Scientist: A leucine on a helix of the target is touched by both chains of the starting antibody Fv. The target is the ferrous iron transporter FeoA-like domain-containing protein from Kandleria vitulina, possibly just one domain of it.

Target sequence: MNMMPINLCHENEVVTVRKIKGKDLIRNHLNELGFVEGSTVKVVSKSGNSVILQVKESRVALDATMAKRVLV

Starting design: VH: QVQLQESGPGLVKPSETLSLTCTVSGGSILTRSSALGWIRQPPGKGLEWIGSIYATGIKSYNPSLKSRVTISVDTSKNQFSLKMNSMTAADTAVYYCARLEYIVDDDDDSDNGYAIDYWGQGTLVTVSS VL: QSALTQPPSVSGAPGQRVAISCTGSSADVENLDDIHWYQQLPRTAPKLLIYGGNKRASGVPDRFSGSQSGTSASLVITGLQPEDEADYFCQSYDSNNFILVFGTGTKVTVL

What surrounds that leucine?

Colleague: It is L8, in a largely nonpolar patch with M4, P5 and L71. The site also includes the basic residues K19, K21, K23 and K68. All structures and binding effects here are computed predictions, with no experimental measurement behind them. Antibody residues are marked HC or LC for heavy or light chain, unmarked residues are the target's, and numbering runs sequentially along each chain. Each trial starts from the best design so far, the baseline.

Scientist: The first trial pairs HC R32Y with HC Y102F. In CDR-H1, the arginine touches N2 and hydrogen-bonds to the V72 backbone, close to the like charge of R18. In CDR-H3, the tyrosine rests on P5 and L71 and hydrogen-bonds to K21. What happens?

Colleague: The variant is predicted to bind worse, so the start remains the baseline. HC Y32 lies against M4 and V72, and HC F102 keeps P5 and L71. Losing the two hydrogen bonds may be the cost, though the effects can't be separated.

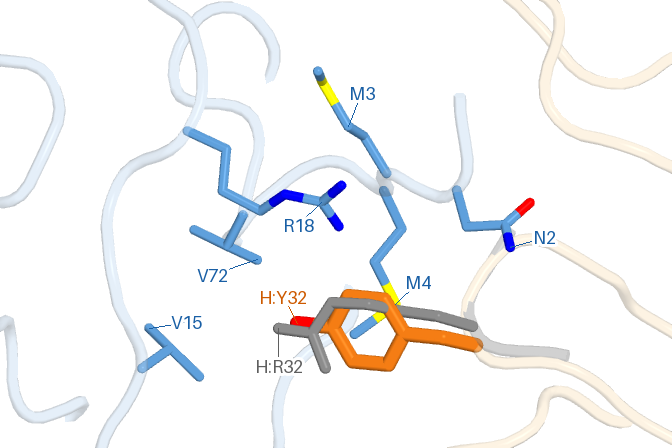
HC R32Y near N2, M3, M4, V15, R18 and V72, with the old side chain gray, the new one orange and target residues blue. Only one of the repeated predictions is pictured each time, with dashes for its possible hydrogen bonds; a bond that most other predictions lack is treated as absent in the text.

Scientist: What about HC Y102S, HC V104A, HC S110P and HC Y114V together? HC Y102 has the contacts just described, HC V104 touches L71, HC S110 grazes K21, and HC Y114 leans on L8.

Colleague: That design is predicted to bind far worse and is dropped. Its placement on the target is too uncertain to read contacts from. Shrinking three side chains plausibly removes too much nonpolar packing.

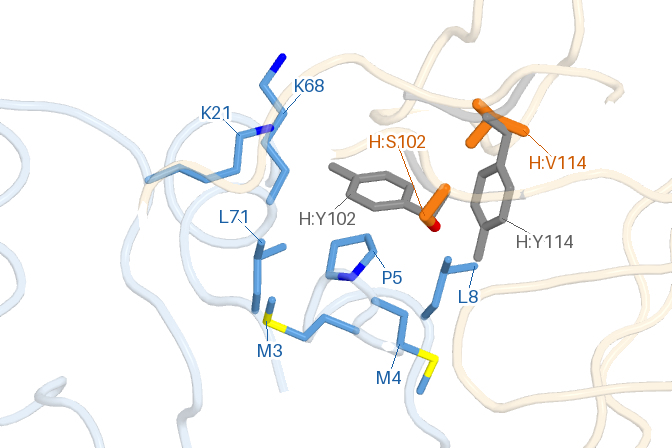
HC Y102S and HC Y114V, laid onto the earlier pose, near P5, L8, K21 and L71.

Scientist: Next come HC Y102L and HC N112P. The tyrosine contacts P5, L71 and K21, while the asparagine only brushes K21.

Colleague: This pair is predicted to bind better and becomes the baseline. HC L102 has only faint contact with M3, M4 and P5, but HC P112 settles against K21 and L71. Proline may stiffen the long loop while adding packing, although neither substitution is tested alone.

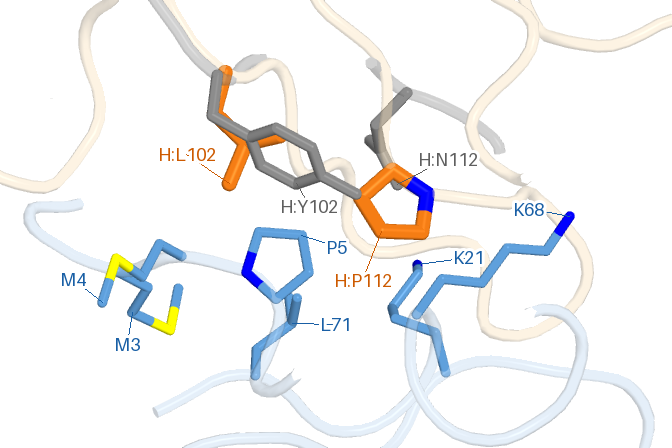
HC Y102L and HC N112P among M3, M4, P5, K21, K68 and L71.

Scientist: HC Y54, in CDR-H2, sits against L8. How does HC Y54R fare?

Colleague: It is predicted to bind far worse, so tyrosine stays. The arginine hydrogen-bonds to the L8 backbone, but the antibody shifts, and CDR-H1 loses contacts with M1 and N2. A flexible, charged side chain is probably a poor replacement for a ring against leucine.

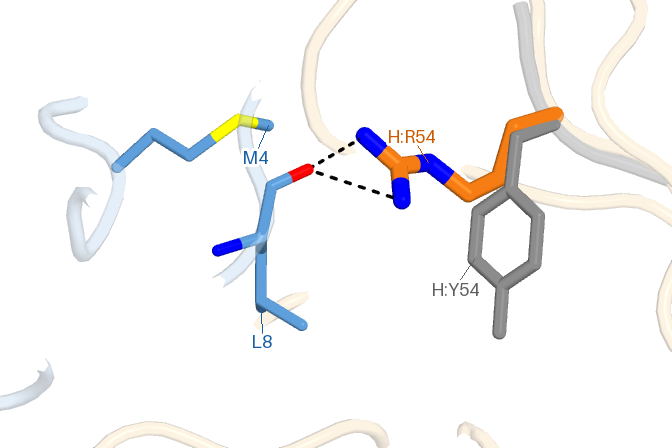
HC Y54R near M4 and L8, with the old binder laid onto the new pose.

Scientist: Take HC R32M with HC P112V. In this baseline the arginine contacts N2 and M4, bonds to the V72 backbone and forms a salt bridge with E13. The proline touches K21 and L71.

Colleague: The result is predicted to bind far worse, and neither is kept. Methionine still touches N2 and M4, and valine still touches K21 and L71. The arginine's polar bonds and the proline's backbone restraint are gone, and either loss could matter.

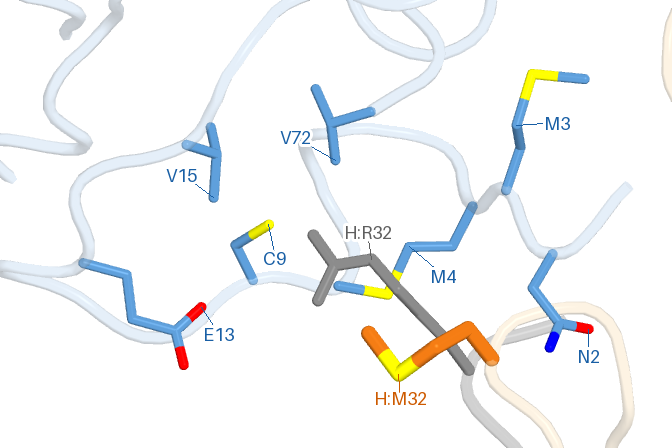
HC R32M beside N2, M4, E13 and V72.

Scientist: And HC T56S? This CDR-H2 threonine touches M4, L8 and H10, with hydrogen bonds to the L8 backbone and from its own backbone to H10.

Colleague: Serine is predicted to bind about equally well, leaving the baseline unchanged. It keeps the L8 hydrogen bond and touches C9, which suggests that the hydroxyl matters more than the methyl group.

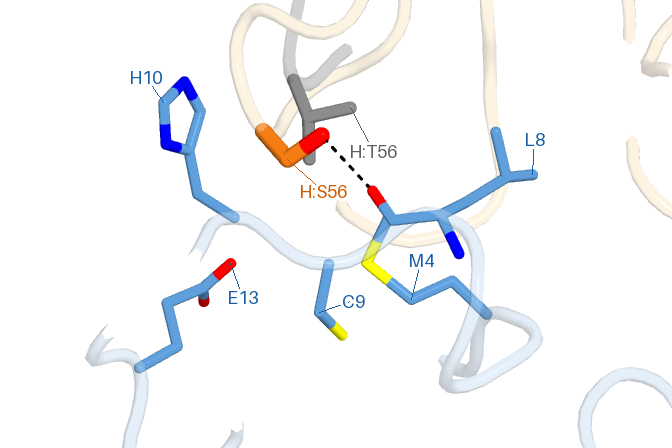
HC T56S with M4, L8, C9, H10 and E13.

Scientist: Another trial combines HC R32Q, HC S33I, HC D109S and LC N96D. The arginine holds N2, M4, E13 and V72, and the serine bonds to M1 and N2. The aspartate skims G22 and K23, and the CDR-L3 asparagine bonds to K68.

Colleague: The combination is predicted to bind far worse and is set aside. LC D96 gains a salt bridge with K68 and HC S109 stays marginal, but neither HC Q32 nor HC I33 keeps a consistent contact. Releasing the target's chain ends probably outweighs the new charge pair.

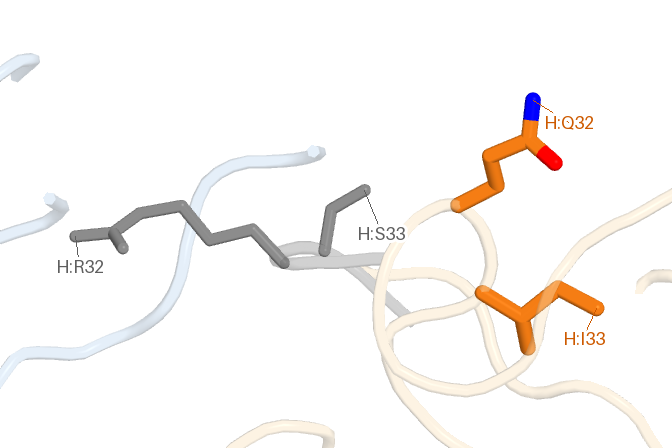
HC R32Q and HC S33I, with the old binder laid onto the new pose and no target residue near enough to draw.

Scientist: Suppose HC T56S comes with LC F98L. The threonine contacts M4, L8 and H10, and the phenylalanine covers N7 and L8.

Colleague: Predicted binding is about the same, and the baseline holds. Serine preserves both hydrogen bonds, while leucine keeps L8 but loses N7. A smaller nonpolar side chain seems sufficient on this side of L8.

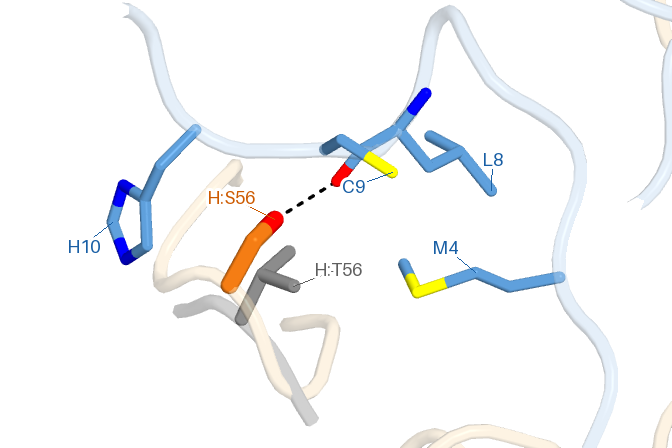
HC T56S beside M4, L8, C9 and H10.

Scientist: What does HC Y54L do, replacing the tyrosine against L8 with leucine?

Colleague: This variant is predicted to bind far worse and is discarded. Leucine hardly reaches L8, and CDR-H1 again loses contacts with M1 and N2. Taken with the arginine result, this suggests a need for tyrosine's reach and shape that hydrophobicity alone can't meet.

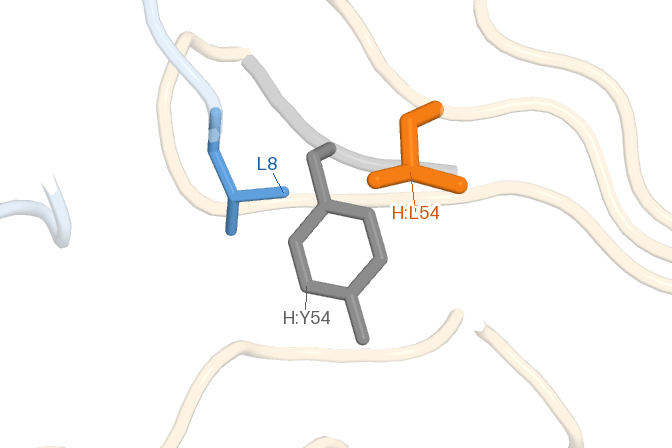
HC Y54L next to L8.

Scientist: LC N96 lies against K68 and hydrogen-bonds to it. What follows from LC N96R?

Colleague: With arginine the design is predicted to bind better, and it becomes the baseline. LC R96 only brushes N49, D63, A64 and T65, so its own contacts don't explain the gain. The benefit may be indirect: HC L102 now meets P5, HC D111 rests on K68, and HC D109 takes over a salt bridge with R27 from HC D108.

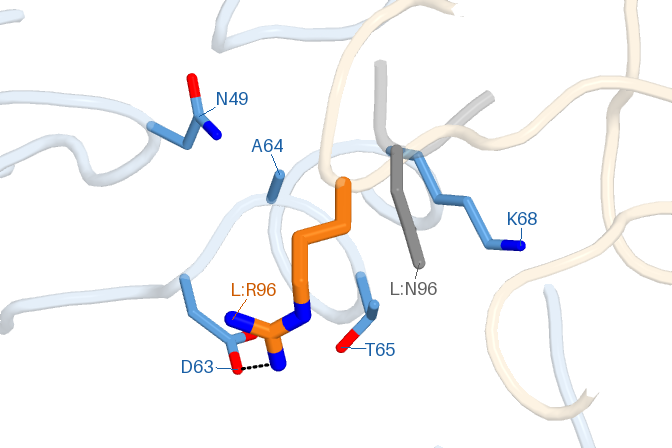
LC N96R among N49, D63, A64, T65 and K68.

Scientist: How about LC F98L alone, replacing the ring on N7 and L8?

Colleague: It is predicted to bind much as before, so phenylalanine stays. Leucine again retains L8, which is probably the useful contact.

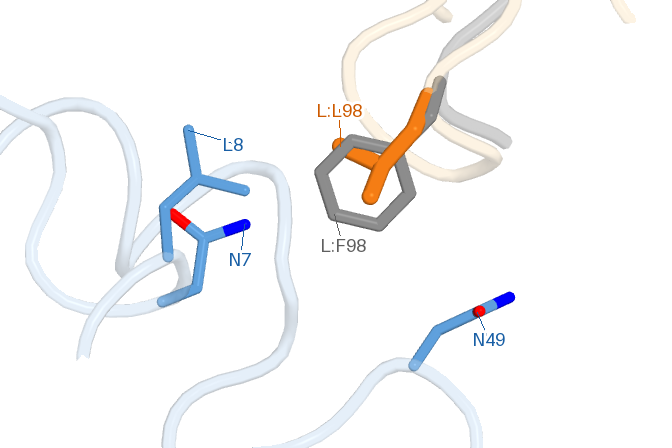
LC F98L near N7, L8 and N49.

Scientist: Now HC D111Y with LC R96K. The aspartate forms salt bridges with K68 and R69, and the arginine lightly contacts N49 and the stretch around A64.

Colleague: Predicted binding is essentially unchanged, and neither is carried forward. Tyrosine lies against K21 and K68 and bonds to the K68 backbone, while lysine meets N49 and A64. These contacts may offset the lost salt bridges.

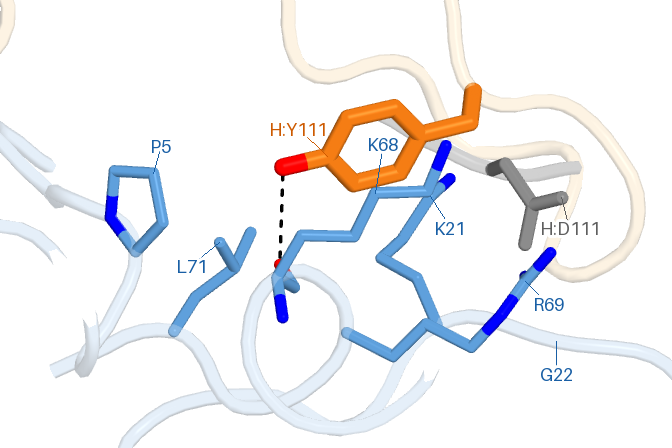
HC D111Y with K21, K68, R69 and L71.

Scientist: What if HC T56S accompanies HC I116V? The threonine still touches M4, L8 and H10, while the CDR-H3 isoleucine has no lasting target contact.

Colleague: That pair is predicted to bind worse and is left behind. Serine keeps both hydrogen bonds and valine stays off the target, so the contacts offer little explanation. Since serine is neutral on an earlier baseline, valine may weaken the loop's internal support, but it isn't tested alone.

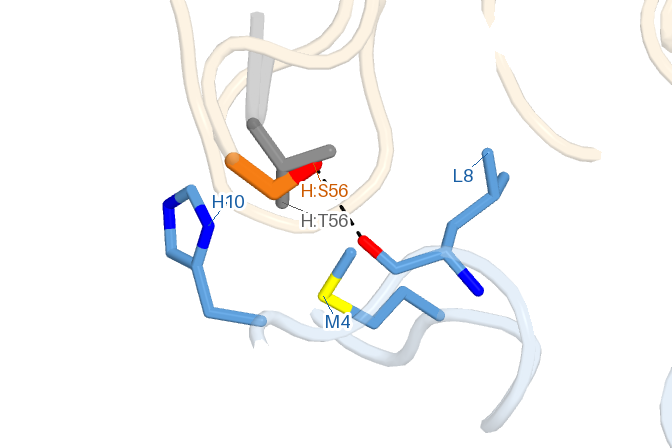
HC T56S near M4, L8 and H10.

Scientist: HC P112 rests on K21 and L71. What is the effect of HC P112Q?

Colleague: The glutamine version is predicted to bind worse, so proline remains. Glutamine bonds to the K68 backbone but gives up that packing, and the loop loses contacts with G22, K23 and R27. This fits the idea that proline positions its neighbours.

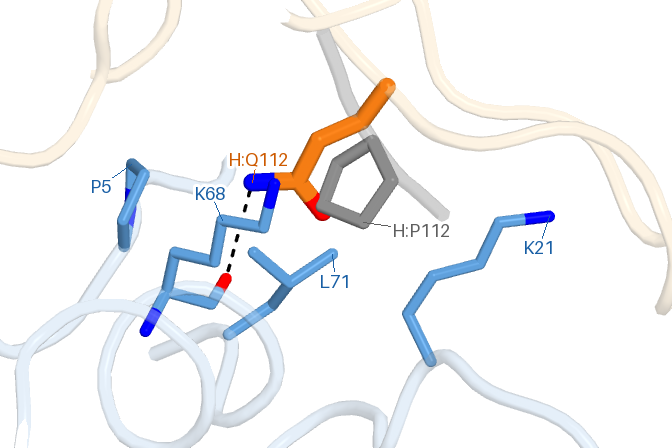
HC P112Q among P5, K21, K68 and L71.

Scientist: And HC T31N, where the CDR-H1 threonine just grazes N2?

Colleague: It is predicted to bind about the same and isn't adopted. Asparagine grazes N2 too, so the position is probably too peripheral for this swap to matter.

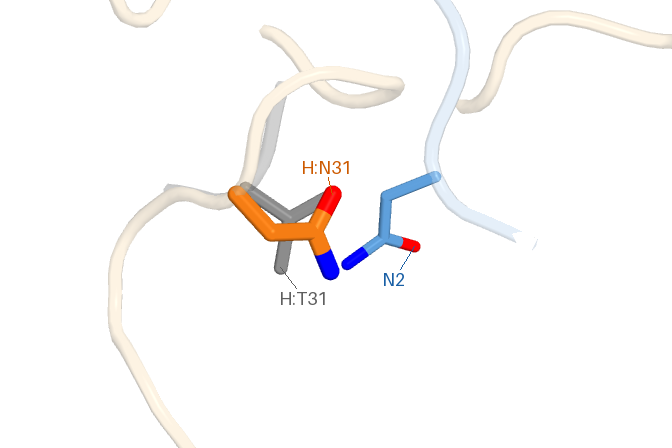
HC T31N beside N2.

Scientist: Consider HC T56S, HC P112T, LC R96N and LC F98L. The threonine contacts M4, L8 and H10, the proline K21 and L71, and the phenylalanine N7 and L8. The arginine sits loosely around A64.

Colleague: This design is predicted to bind far worse, and the baseline stands. Serine and leucine keep their L8 contacts, and asparagine bonds to the T65 backbone. HC T112 scarcely reaches K21 and L71, and HC D109 loses its salt bridge with R27. Earlier single substitutions make the loss of proline and arginine the likeliest causes.

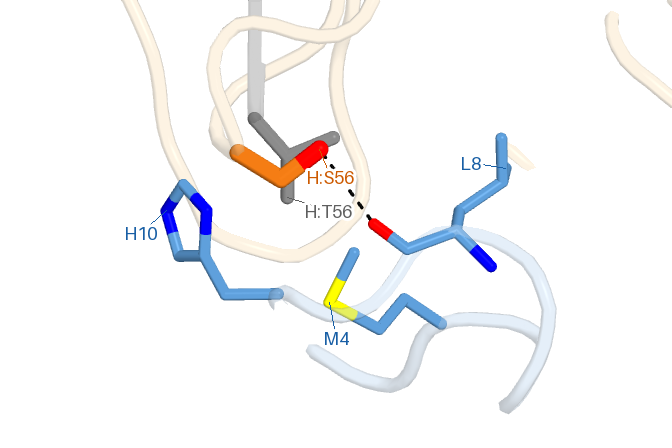
HC T56S alongside M4, L8 and H10.

Scientist: What about HC D111W, replacing the aspartate paired with K68 and R69?

Colleague: With tryptophan the antibody is predicted to bind worse, so aspartate is retained. The ring touches K21 and K68, but makes neither the salt bridges nor the backbone hydrogen bond seen with tyrosine. Packing alone seems not to repay the lost polar contacts.

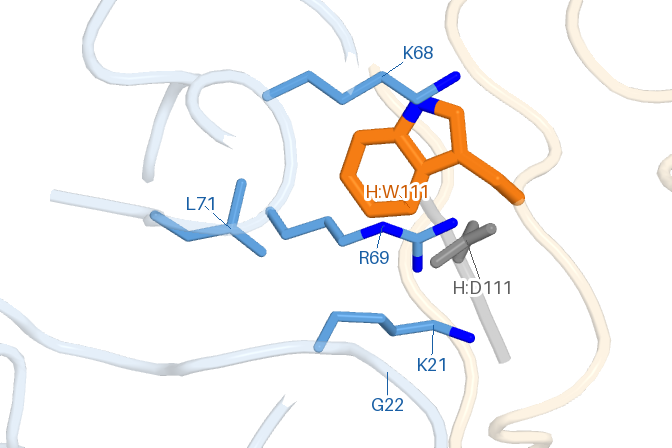
HC D111W near K21, G22, K68, R69 and L71.

Scientist: Then there is HC T56S with LC Y93W, LC S95A and LC I99R. The threonine touches M4, L8 and H10, and LC S95 hydrogen-bonds to K68. Neither LC Y93 nor LC I99 consistently reaches the target.

Colleague: The variant is predicted to bind better, and all four enter the baseline. LC W93 reaches P5 and L8, while LC A95 touches K68 and bonds through its backbone to N7. HC S56 keeps both hydrogen bonds, and LC R99 stays off the target. The larger ring plausibly covers more of the nonpolar patch, though no trial isolates it.

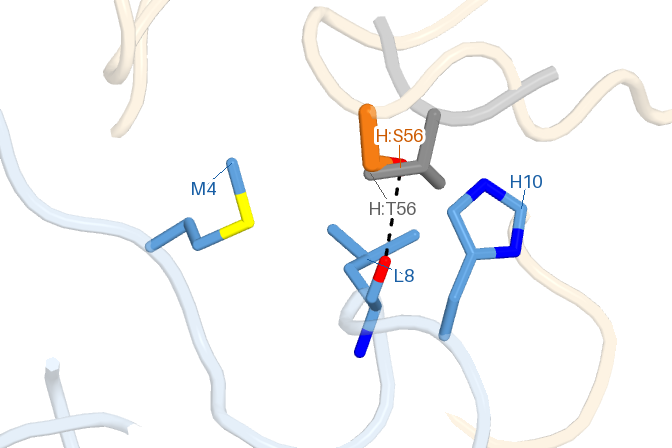
HC T56S with M4, L8 and H10.

Scientist: Which design is best overall?

Colleague: That one, which is predicted to bind far better than the start, with a confidently modelled interface. It carries HC T56S, HC Y102L, HC N112P, LC Y93W, LC S95A, LC N96R and LC I99R.

Final design: VH: QVQLQESGPGLVKPSETLSLTCTVSGGSILTRSSALGWIRQPPGKGLEWIGSIYASGIKSYNPSLKSRVTISVDTSKNQFSLKMNSMTAADTAVYYCARLELIVDDDDDSDPGYAIDYWGQGTLVTVSS VL: QSALTQPPSVSGAPGQRVAISCTGSSADVENLDDIHWYQQLPRTAPKLLIYGGNKRASGVPDRFSGSQSGTSASLVITGLQPEDEADYFCQSWDARNFRLVFGTGTKVTVL

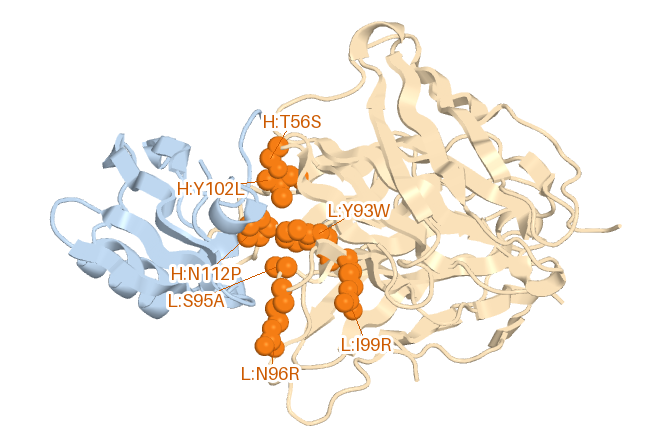
The whole final complex, with the target pale blue, the binder pale orange and side chains that differ from the start as orange spheres.

Scientist: So what does this target want from a binder?

Colleague: The predictions favor nonpolar cover around L8 and P5. HC Y54 appears central, joined in the best design by HC L102, HC Y114 and LC W93. LC position 98 accepts phenylalanine or leucine, and HC position 56 accepts serine or threonine for bonding to the L8 backbone.

Along the basic surface formed by K21, R27, K68 and R69, they favor an acidic CDR-H3 with HC P112 against K21 and L71. HC position 111 seems to need a polar bond, as aspartate or tyrosine provides. They also favor keeping HC R32 at the target's chain ends, and arginine over asparagine at LC position 96, for less clear reasons.

They argue against replacing HC Y54 with arginine or leucine, giving up HC P112, putting tryptophan at HC position 111, or shrinking several CDR-H3 contact residues at once. Every variant that replaces HC R32 is also predicted to bind worse, although each carries other substitutions.